Researcher: The target is a bacterial protein of the nucleotidyltransferase substrate binding family: MADAEIRWMQRFDNFKRAHLQFKNALQLMRERSLSDLEKQGLIQAFEFTYELAWNLLRDYLMWQGDANLAGSRDTFREAFKRDLIKDGHAWMAMLQDRNRTVHTYNESTANEIISQIELIYAGLFSELELTFNRLNISD

The starting design is a 68-residue minibinder: PEDVDDAFIKIFELFFKIARSPGNDKEYAKKVVPELKKYLKEFKDDEDFTENLVEIAHKMIEILEKLI

Where do they meet?

Modeller: On a mostly helical site. Binder helix 1 lays F8, I9 and F12 against target F48, and F16 against target A25 and A45. Binder helix 3 runs from target E51 past Q44 to L37, while binder aspartates pair with target R7, R11 and R17. Every structure and outcome here comes from a computed prediction of the interface, with nothing measured in a lab.

Researcher: Call the best design so far the parent. The first edits are F8M, D25E and L53F. Binder F8 and L53 touch target F48, L53 also meets target E51, and D25 meets target L37. Will the target be bound less tightly?

Modeller: No, about equally tightly in the prediction, so the parent stays. Binder M8 and F53 keep the same partners, while E25 only grazes target L37. Both hydrophobic replacements seem acceptable beside target F48.

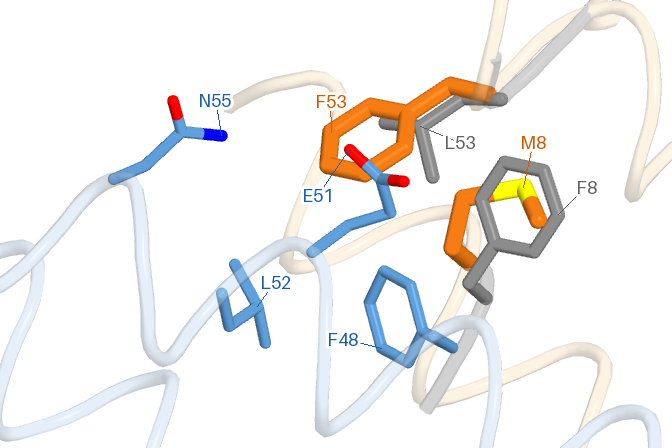
L53F and F8M near target F48 and E51, with old side chains gray, new ones orange and target residues blue. Throughout, dashed lines are the polar contacts of just the one model drawn; some don't hold up in repeat predictions, and the text doesn't count them.

Researcher: Binder I9 lies against target N14, R17, A18 and F48. Binder K59 forms a salt bridge with target E47 and a hydrogen bond to the target T101 backbone. Do I9V and K59E sacrifice binding strength?

Modeller: No, predicted strength is preserved, and the parent stays. Valine loses target N14 but keeps the rest. Binder E59 puts a like charge near target E47, which suggests the lysine's salt bridge is dispensable.

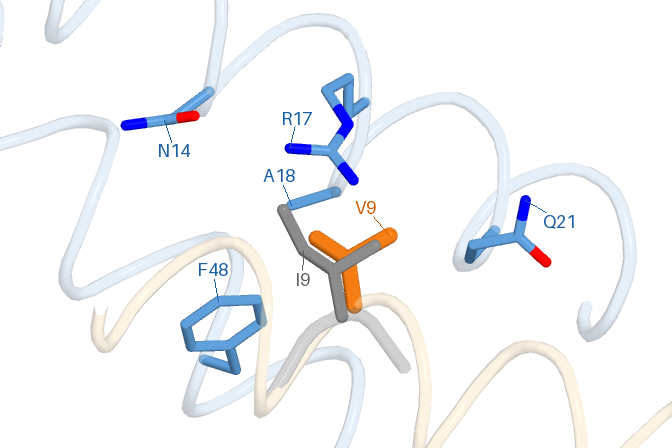
I9V beside target N14, R17, A18 and F48.

Researcher: Binder A19 hardly reaches target R32 and E38, and binder E55 only brushes target V102. After A19L and E55R, how well does this design bind?

Modeller: Better than before, the prediction says, and it becomes the parent. Binder L19 rests against target L28 and E38, with a backbone hydrogen bond to target R32. Binder R55 meets target V102 and takes over from binder K59 in pairing with target E47, despite the nearby positive charge of target R98. Added packing and a better charge match may both help.

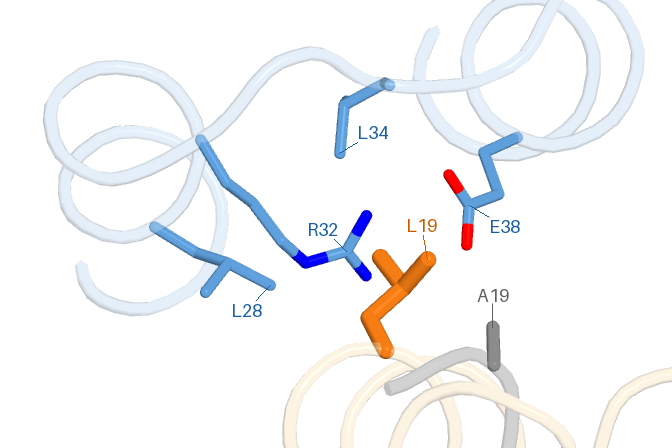
A19L among target L28, R32, L34 and E38.

Researcher: Binder I9 touches target N14, R17 and F48, binder K59 now meets target Q44, and binder I63 meets target L37 and Q40. Is the I9T, K59Q, I63Y design a weaker or stronger partner?

Modeller: Weaker, it appears from the prediction. Threonine loses target N14 and tyrosine loses target Q40, while glutamine hydrogen-bonds to the target V102 backbone. Binder I56 and M60 also lose contacts, so poorer packing may be responsible.

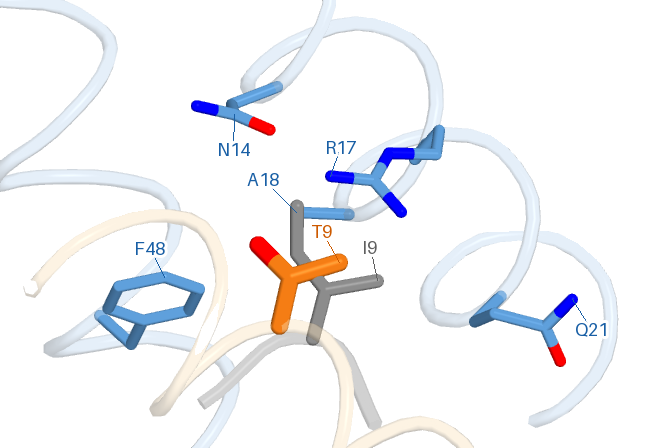
I9T beside target N14, R17 and F48.

Researcher: Binder F12 sits against target Q44, A45 and F48, and binder L19 against target L28 and E38. Predict the effect of F12Y with L19F on complex formation.

Modeller: It is predicted to be strongly disfavoured. Tyrosine gains target A18, Q21 and a hydrogen bond to the F22 backbone, but leaves Q44. Phenylalanine trades target L28 for L37. The larger side chains may shift the fit, so new contacts need not mean improvement.

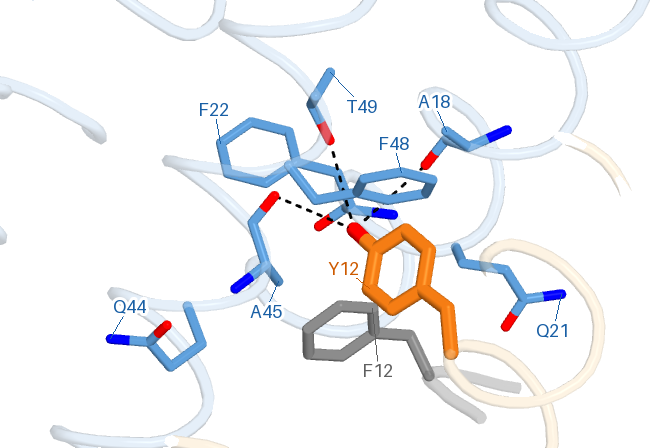
F12Y among target Q21, F22, A45 and F48.

Researcher: Binder F8 touches target F48, binder R55 pairs with target E47, and binder I63 meets target L37 and Q40. How does F8P, R55E, I63L stack up against the parent?

Modeller: Far behind it on predicted binding. Binder P8 and L63 keep the old partners, but E55 cannot pair with target E47, although binder K59 resumes that role. Proline may also distort helix 1, where binder D5 loses its salt bridge to target R11.

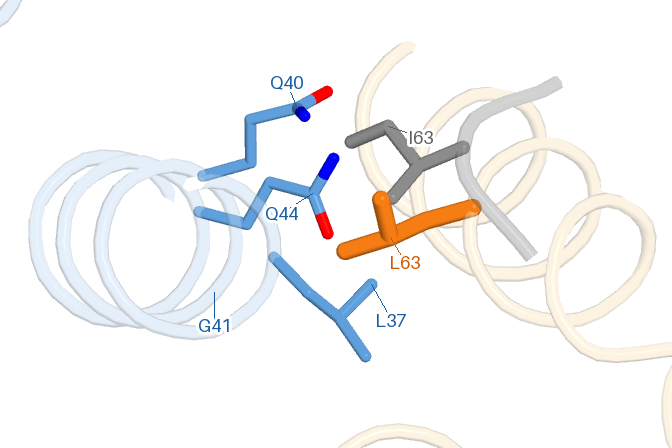
I63L beside target L37, Q40 and Q44.

Researcher: Binder F8 rests on target F48, and binder L67 on target L37. Will the target be bound less tightly after F8D and L67I?

Modeller: Yes, far less tightly, as modelled. Both positions keep their partners, but binder D5 loses target R11 and L52, and binder F12 loses target Q44. I suspect the aspartate, since shielding a charge from water against an aromatic ring is costly.

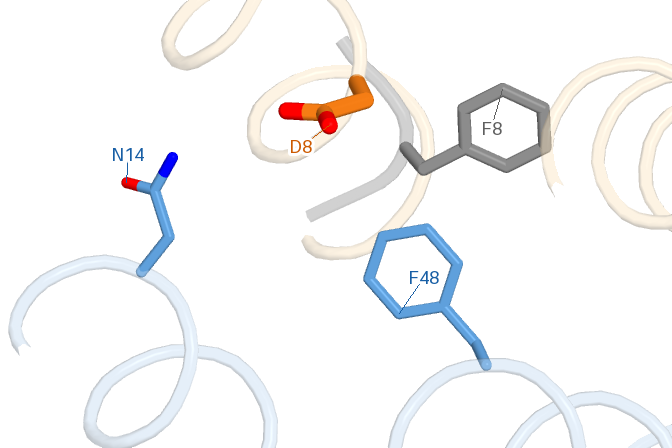
F8D near target N14 and F48.

Researcher: Binder I9 and L53 both contact target F48, while binder K66 grazes target L37. Do I9F, L53W and K66F sacrifice binding strength?

Modeller: Yes, a great deal of predicted strength is sacrificed. The binder cannot be placed reliably, so there are no contacts to interpret. Crowding around target F48 is only a guess.

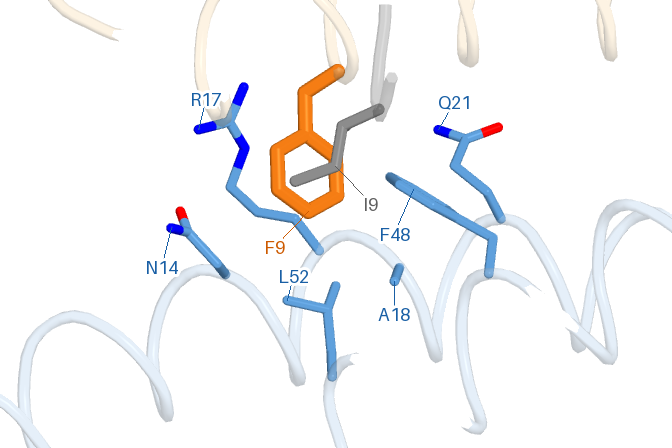
I9F with target N14, R17, A18 and F48.

Researcher: Binder F12 touches target Q44, A45 and F48, binder L53 touches target F48 and E51, and binder L67 touches target L37. After F12N, L53S and L67M, how well does the design bind?

Modeller: It is expected to bind much less well. Asparagine keeps only target F48, serine scarcely reaches target E51, and methionine retains target L37. The small polar residues probably strip away central hydrophobic packing.

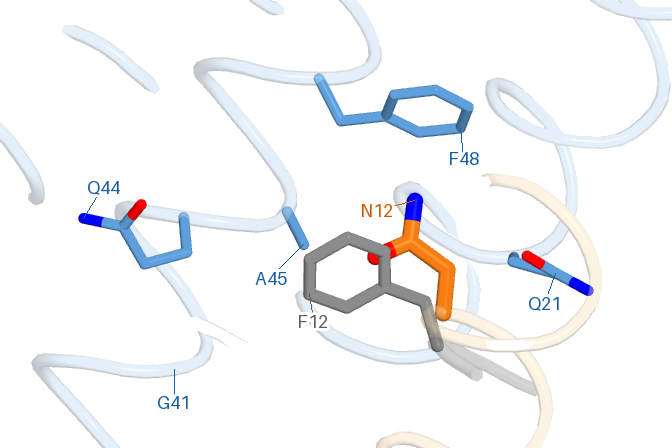
F12N facing target Q44, A45 and F48.

Researcher: Take binder F12 again, with those same partners, and binder K59, which lies along target Q44. Is the F12V, K59N design a weaker or stronger partner?

Modeller: Much weaker, by the prediction. Valine keeps target F48 but loses Q44 and A45, while asparagine adds a hydrogen bond to target Q44. Since binder position 59 tolerates glutamate in an earlier design, the missing ring is the likelier cause.

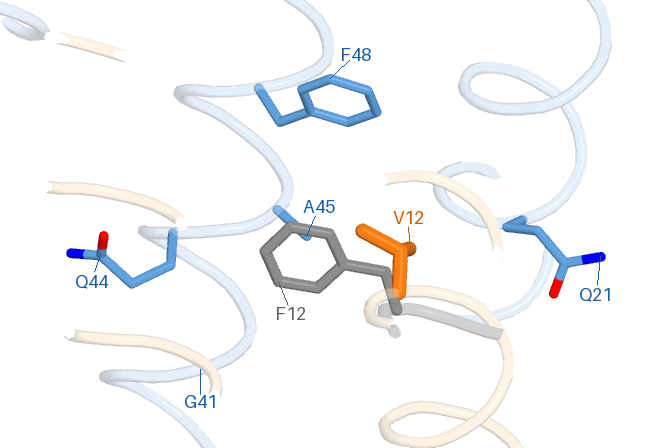
F12V facing target Q44, A45 and F48.

Researcher: Binder N52 hydrogen-bonds to target E51, and binder R55 contacts target E47 and V102. What do you predict for complex formation with N52A and R55K?

Modeller: It is predicted to be heavily disfavoured. Alanine touches target E51 without the hydrogen bond, and lysine finds no lasting contact. Positive charge alone may not replace arginine's reach and hydrogen bonding, though either edit could account for the loss.

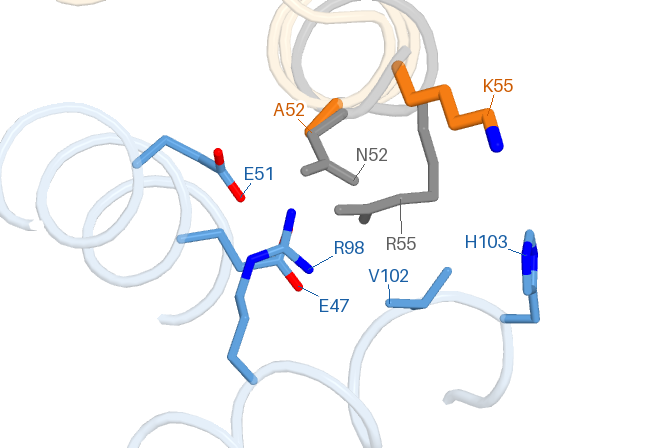
N52A and R55K near target E47, E51, R98 and V102.

Researcher: Binder D5 pairs with target R11, binder E13 brushes target Q21, and binder F16 covers target Q21, A25 and A45. How does D5E, E13K, F16M compare with the parent?

Modeller: It falls behind on computed binding. Glutamate keeps the salt bridge and adds hydrogen bonds to target N14 and N55, and lysine settles against target Q21. Methionine holds only target A25, however, and that lost packing may outweigh the polar gains.

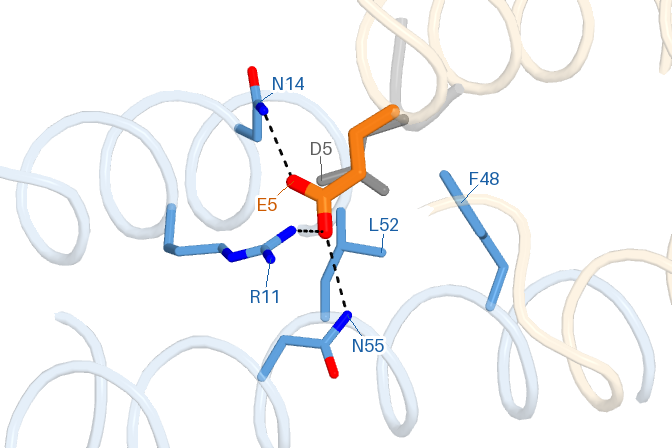
D5E among target R11, N14, L52 and N55.

Researcher: Binder F15 lies over target G41, binder R20 skims target L28, and binder M60 meets target Q44. Will the target be held less tightly after F15V, R20E and M60S?

Modeller: Yes, much less tightly in the prediction. Valine has no stable contact, glutamate still only skims target L28, and serine hydrogen-bonds to target Q44. Glycine has no side chain, so reaching target G41 probably takes a large residue. Losing methionine's bulk may also hurt.

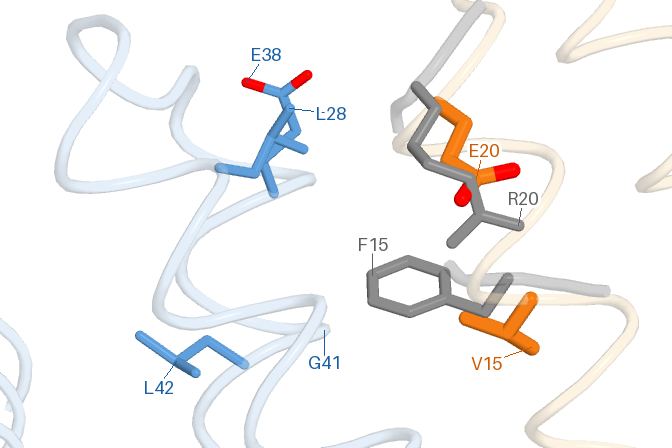
F15V and R20E near target L28, E38 and G41.

Researcher: Binder E13 and K66 only graze target Q21 and L37 respectively, and binder L40, in helix 2, has no regular target partner. Do E13G, L40M and K66Q sacrifice binding strength?

Modeller: No, predicted strength improves, and this becomes the parent. Binder Q66 now rests against target L37, while binder G13 stays marginal and M40 still lacks a partner. The added packing may help, but the contacts explain little and no edit is isolated.

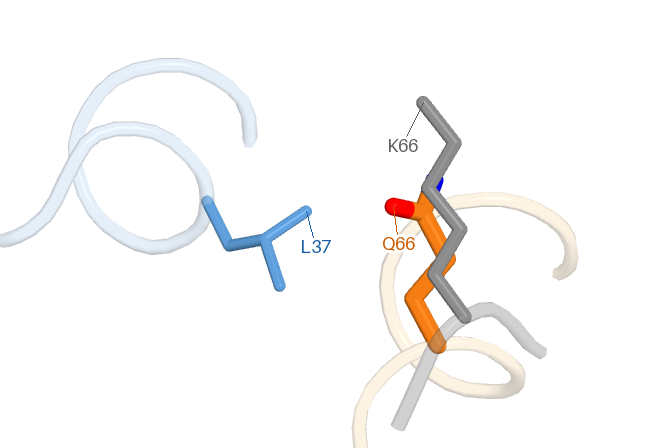
K66Q beside target L37.

Researcher: Binder R20 brushes target N24 and L28, while binder E35 in helix 2 and I68 at the tail make no lasting target contact. Is the R20I, E35L, I68L design a weaker or stronger partner?

Modeller: Apparently neither, as modelled, so the parent stays. Binder I20 hardly reaches target L28, binder L19 loses it, and binder N52 gains a hydrogen bond to target R98. Extra hydrophobicity at the margins seems to offer little.

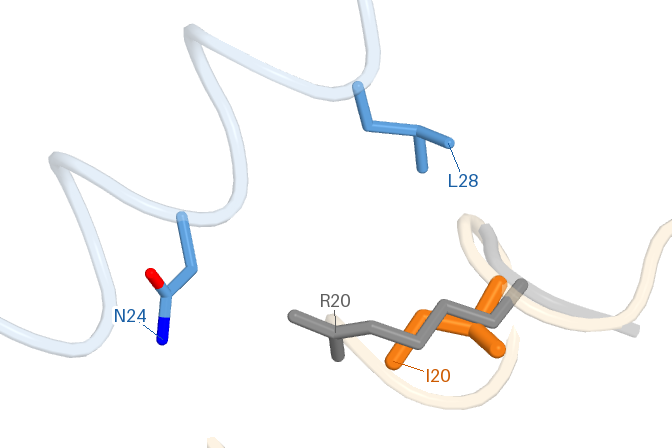
R20I near target N24 and L28.

Researcher: Binder I9 contacts target N14, R17 and F48, binder L19 contacts target L28 and E38, and binder I56 contacts target E47 and F48. Predict how I9Y, L19V and I56T affect complex formation.

Modeller: It is predicted to be strongly disfavoured. Tyrosine lies against target R17 and Q21, valine loses target L28, and threonine hydrogen-bonds to target E47. Neither binder Y9 nor T56 covers target F48, so lost hydrophobic contact is a plausible cause.

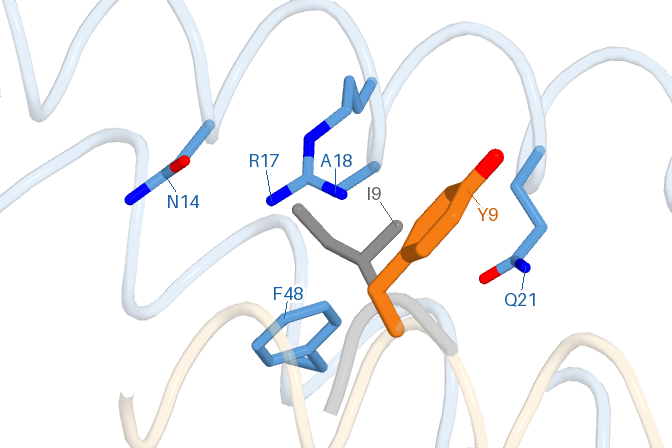
I9Y with target R17, Q21 and F48.

Researcher: Binder F8 touches target F48, and binder L36 in helix 2 has no consistent target contact. How does F8M with L36I stack up against the parent?

Modeller: Roughly level on predicted binding, and the parent stays. Methionine keeps target F48, and isoleucine gains no partner. This again suggests that binder position 8 needs a hydrophobic, helix-friendly residue but can do without an aromatic ring.

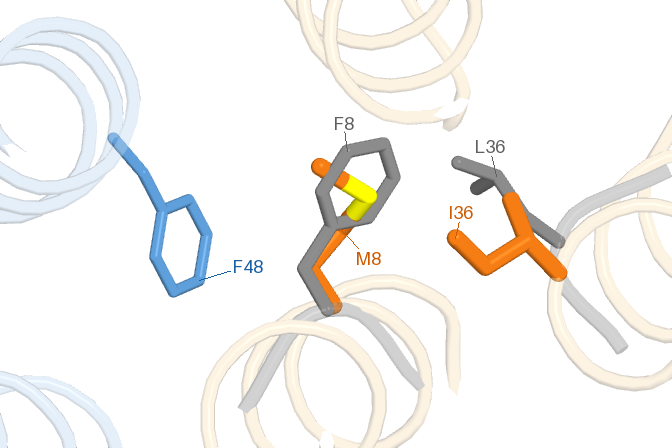
F8M and L36I, shown with target F48.

Researcher: Binder I9 meets target N14, R17 and F48, binder F16 meets target Q21, A25 and A45, and binder M60 meets target Q44. After I9F, F16L and M60I, how well does the design bind?

Modeller: Probably far less well, going by the prediction. Phenylalanine adds packing against target A18 and Q21, leucine trades target Q21 and A45 for N24, and isoleucine keeps target Q44. The salt bridges to target R7 and R11 disappear, hinting that the redistributed bulk shifts the binder.

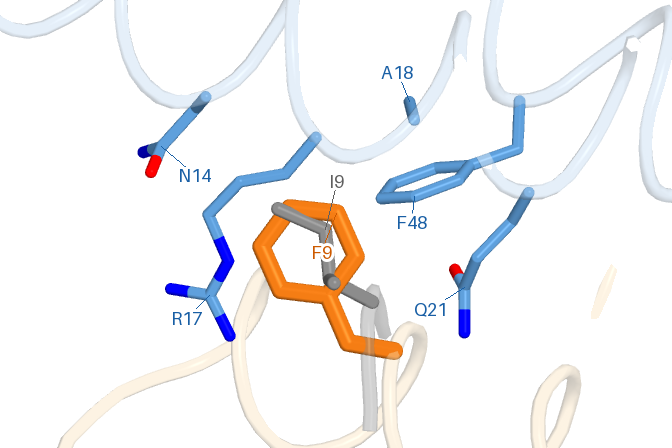
I9F among target N14, R17, A18, Q21 and F48.

Researcher: Which design is best overall?

Modeller: The one carrying A19L and E55R together with E13G, L40M and K66Q: PEDVDDAFIKIFGLFFKILRSPGNDKEYAKKVVPELKKYMKEFKDDEDFTENLVRIAHKMIEILEQLI

It is predicted to bind far better than the start, and its interface is modelled with confidence.

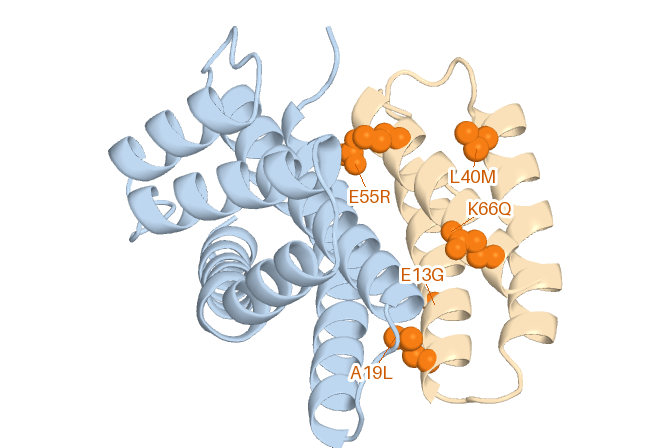
The final complex, with the target pale blue, the binder pale orange and side chains that differ from the start as orange spheres.

Researcher: What does this target want from a binder?

Modeller: The edits come in groups, so each position's preference is an inference. The predictions favour a closely fitted hydrophobic cluster around target F48, built from binder F8, I9, F12, L53 and I56. Methionine at 8, valine at 9 and phenylalanine at 53 appear tolerated, whereas every design replacing binder F12 fares far worse. Further along helix 1, they favour binder F15 and F16 over the small target residues G41, A25 and A45, and leucine at 19 to reach target L28.

Around that cluster, they favour binder R55 paired with target E47, binder N52 hydrogen-bonded to target E51, and acidic residues at binder 5, 6 and 48 facing the target's arginines. Binder M60 covers target Q44, while binder I63, Q66 and L67 gather around target L37.

The predictions argue against proline or aspartate at binder position 8, aromatic rings at 9, smaller residues at 15 and 16, and lysine or glutamate at 55. They also discourage giving up hydrophobic packing for a new hydrogen bond.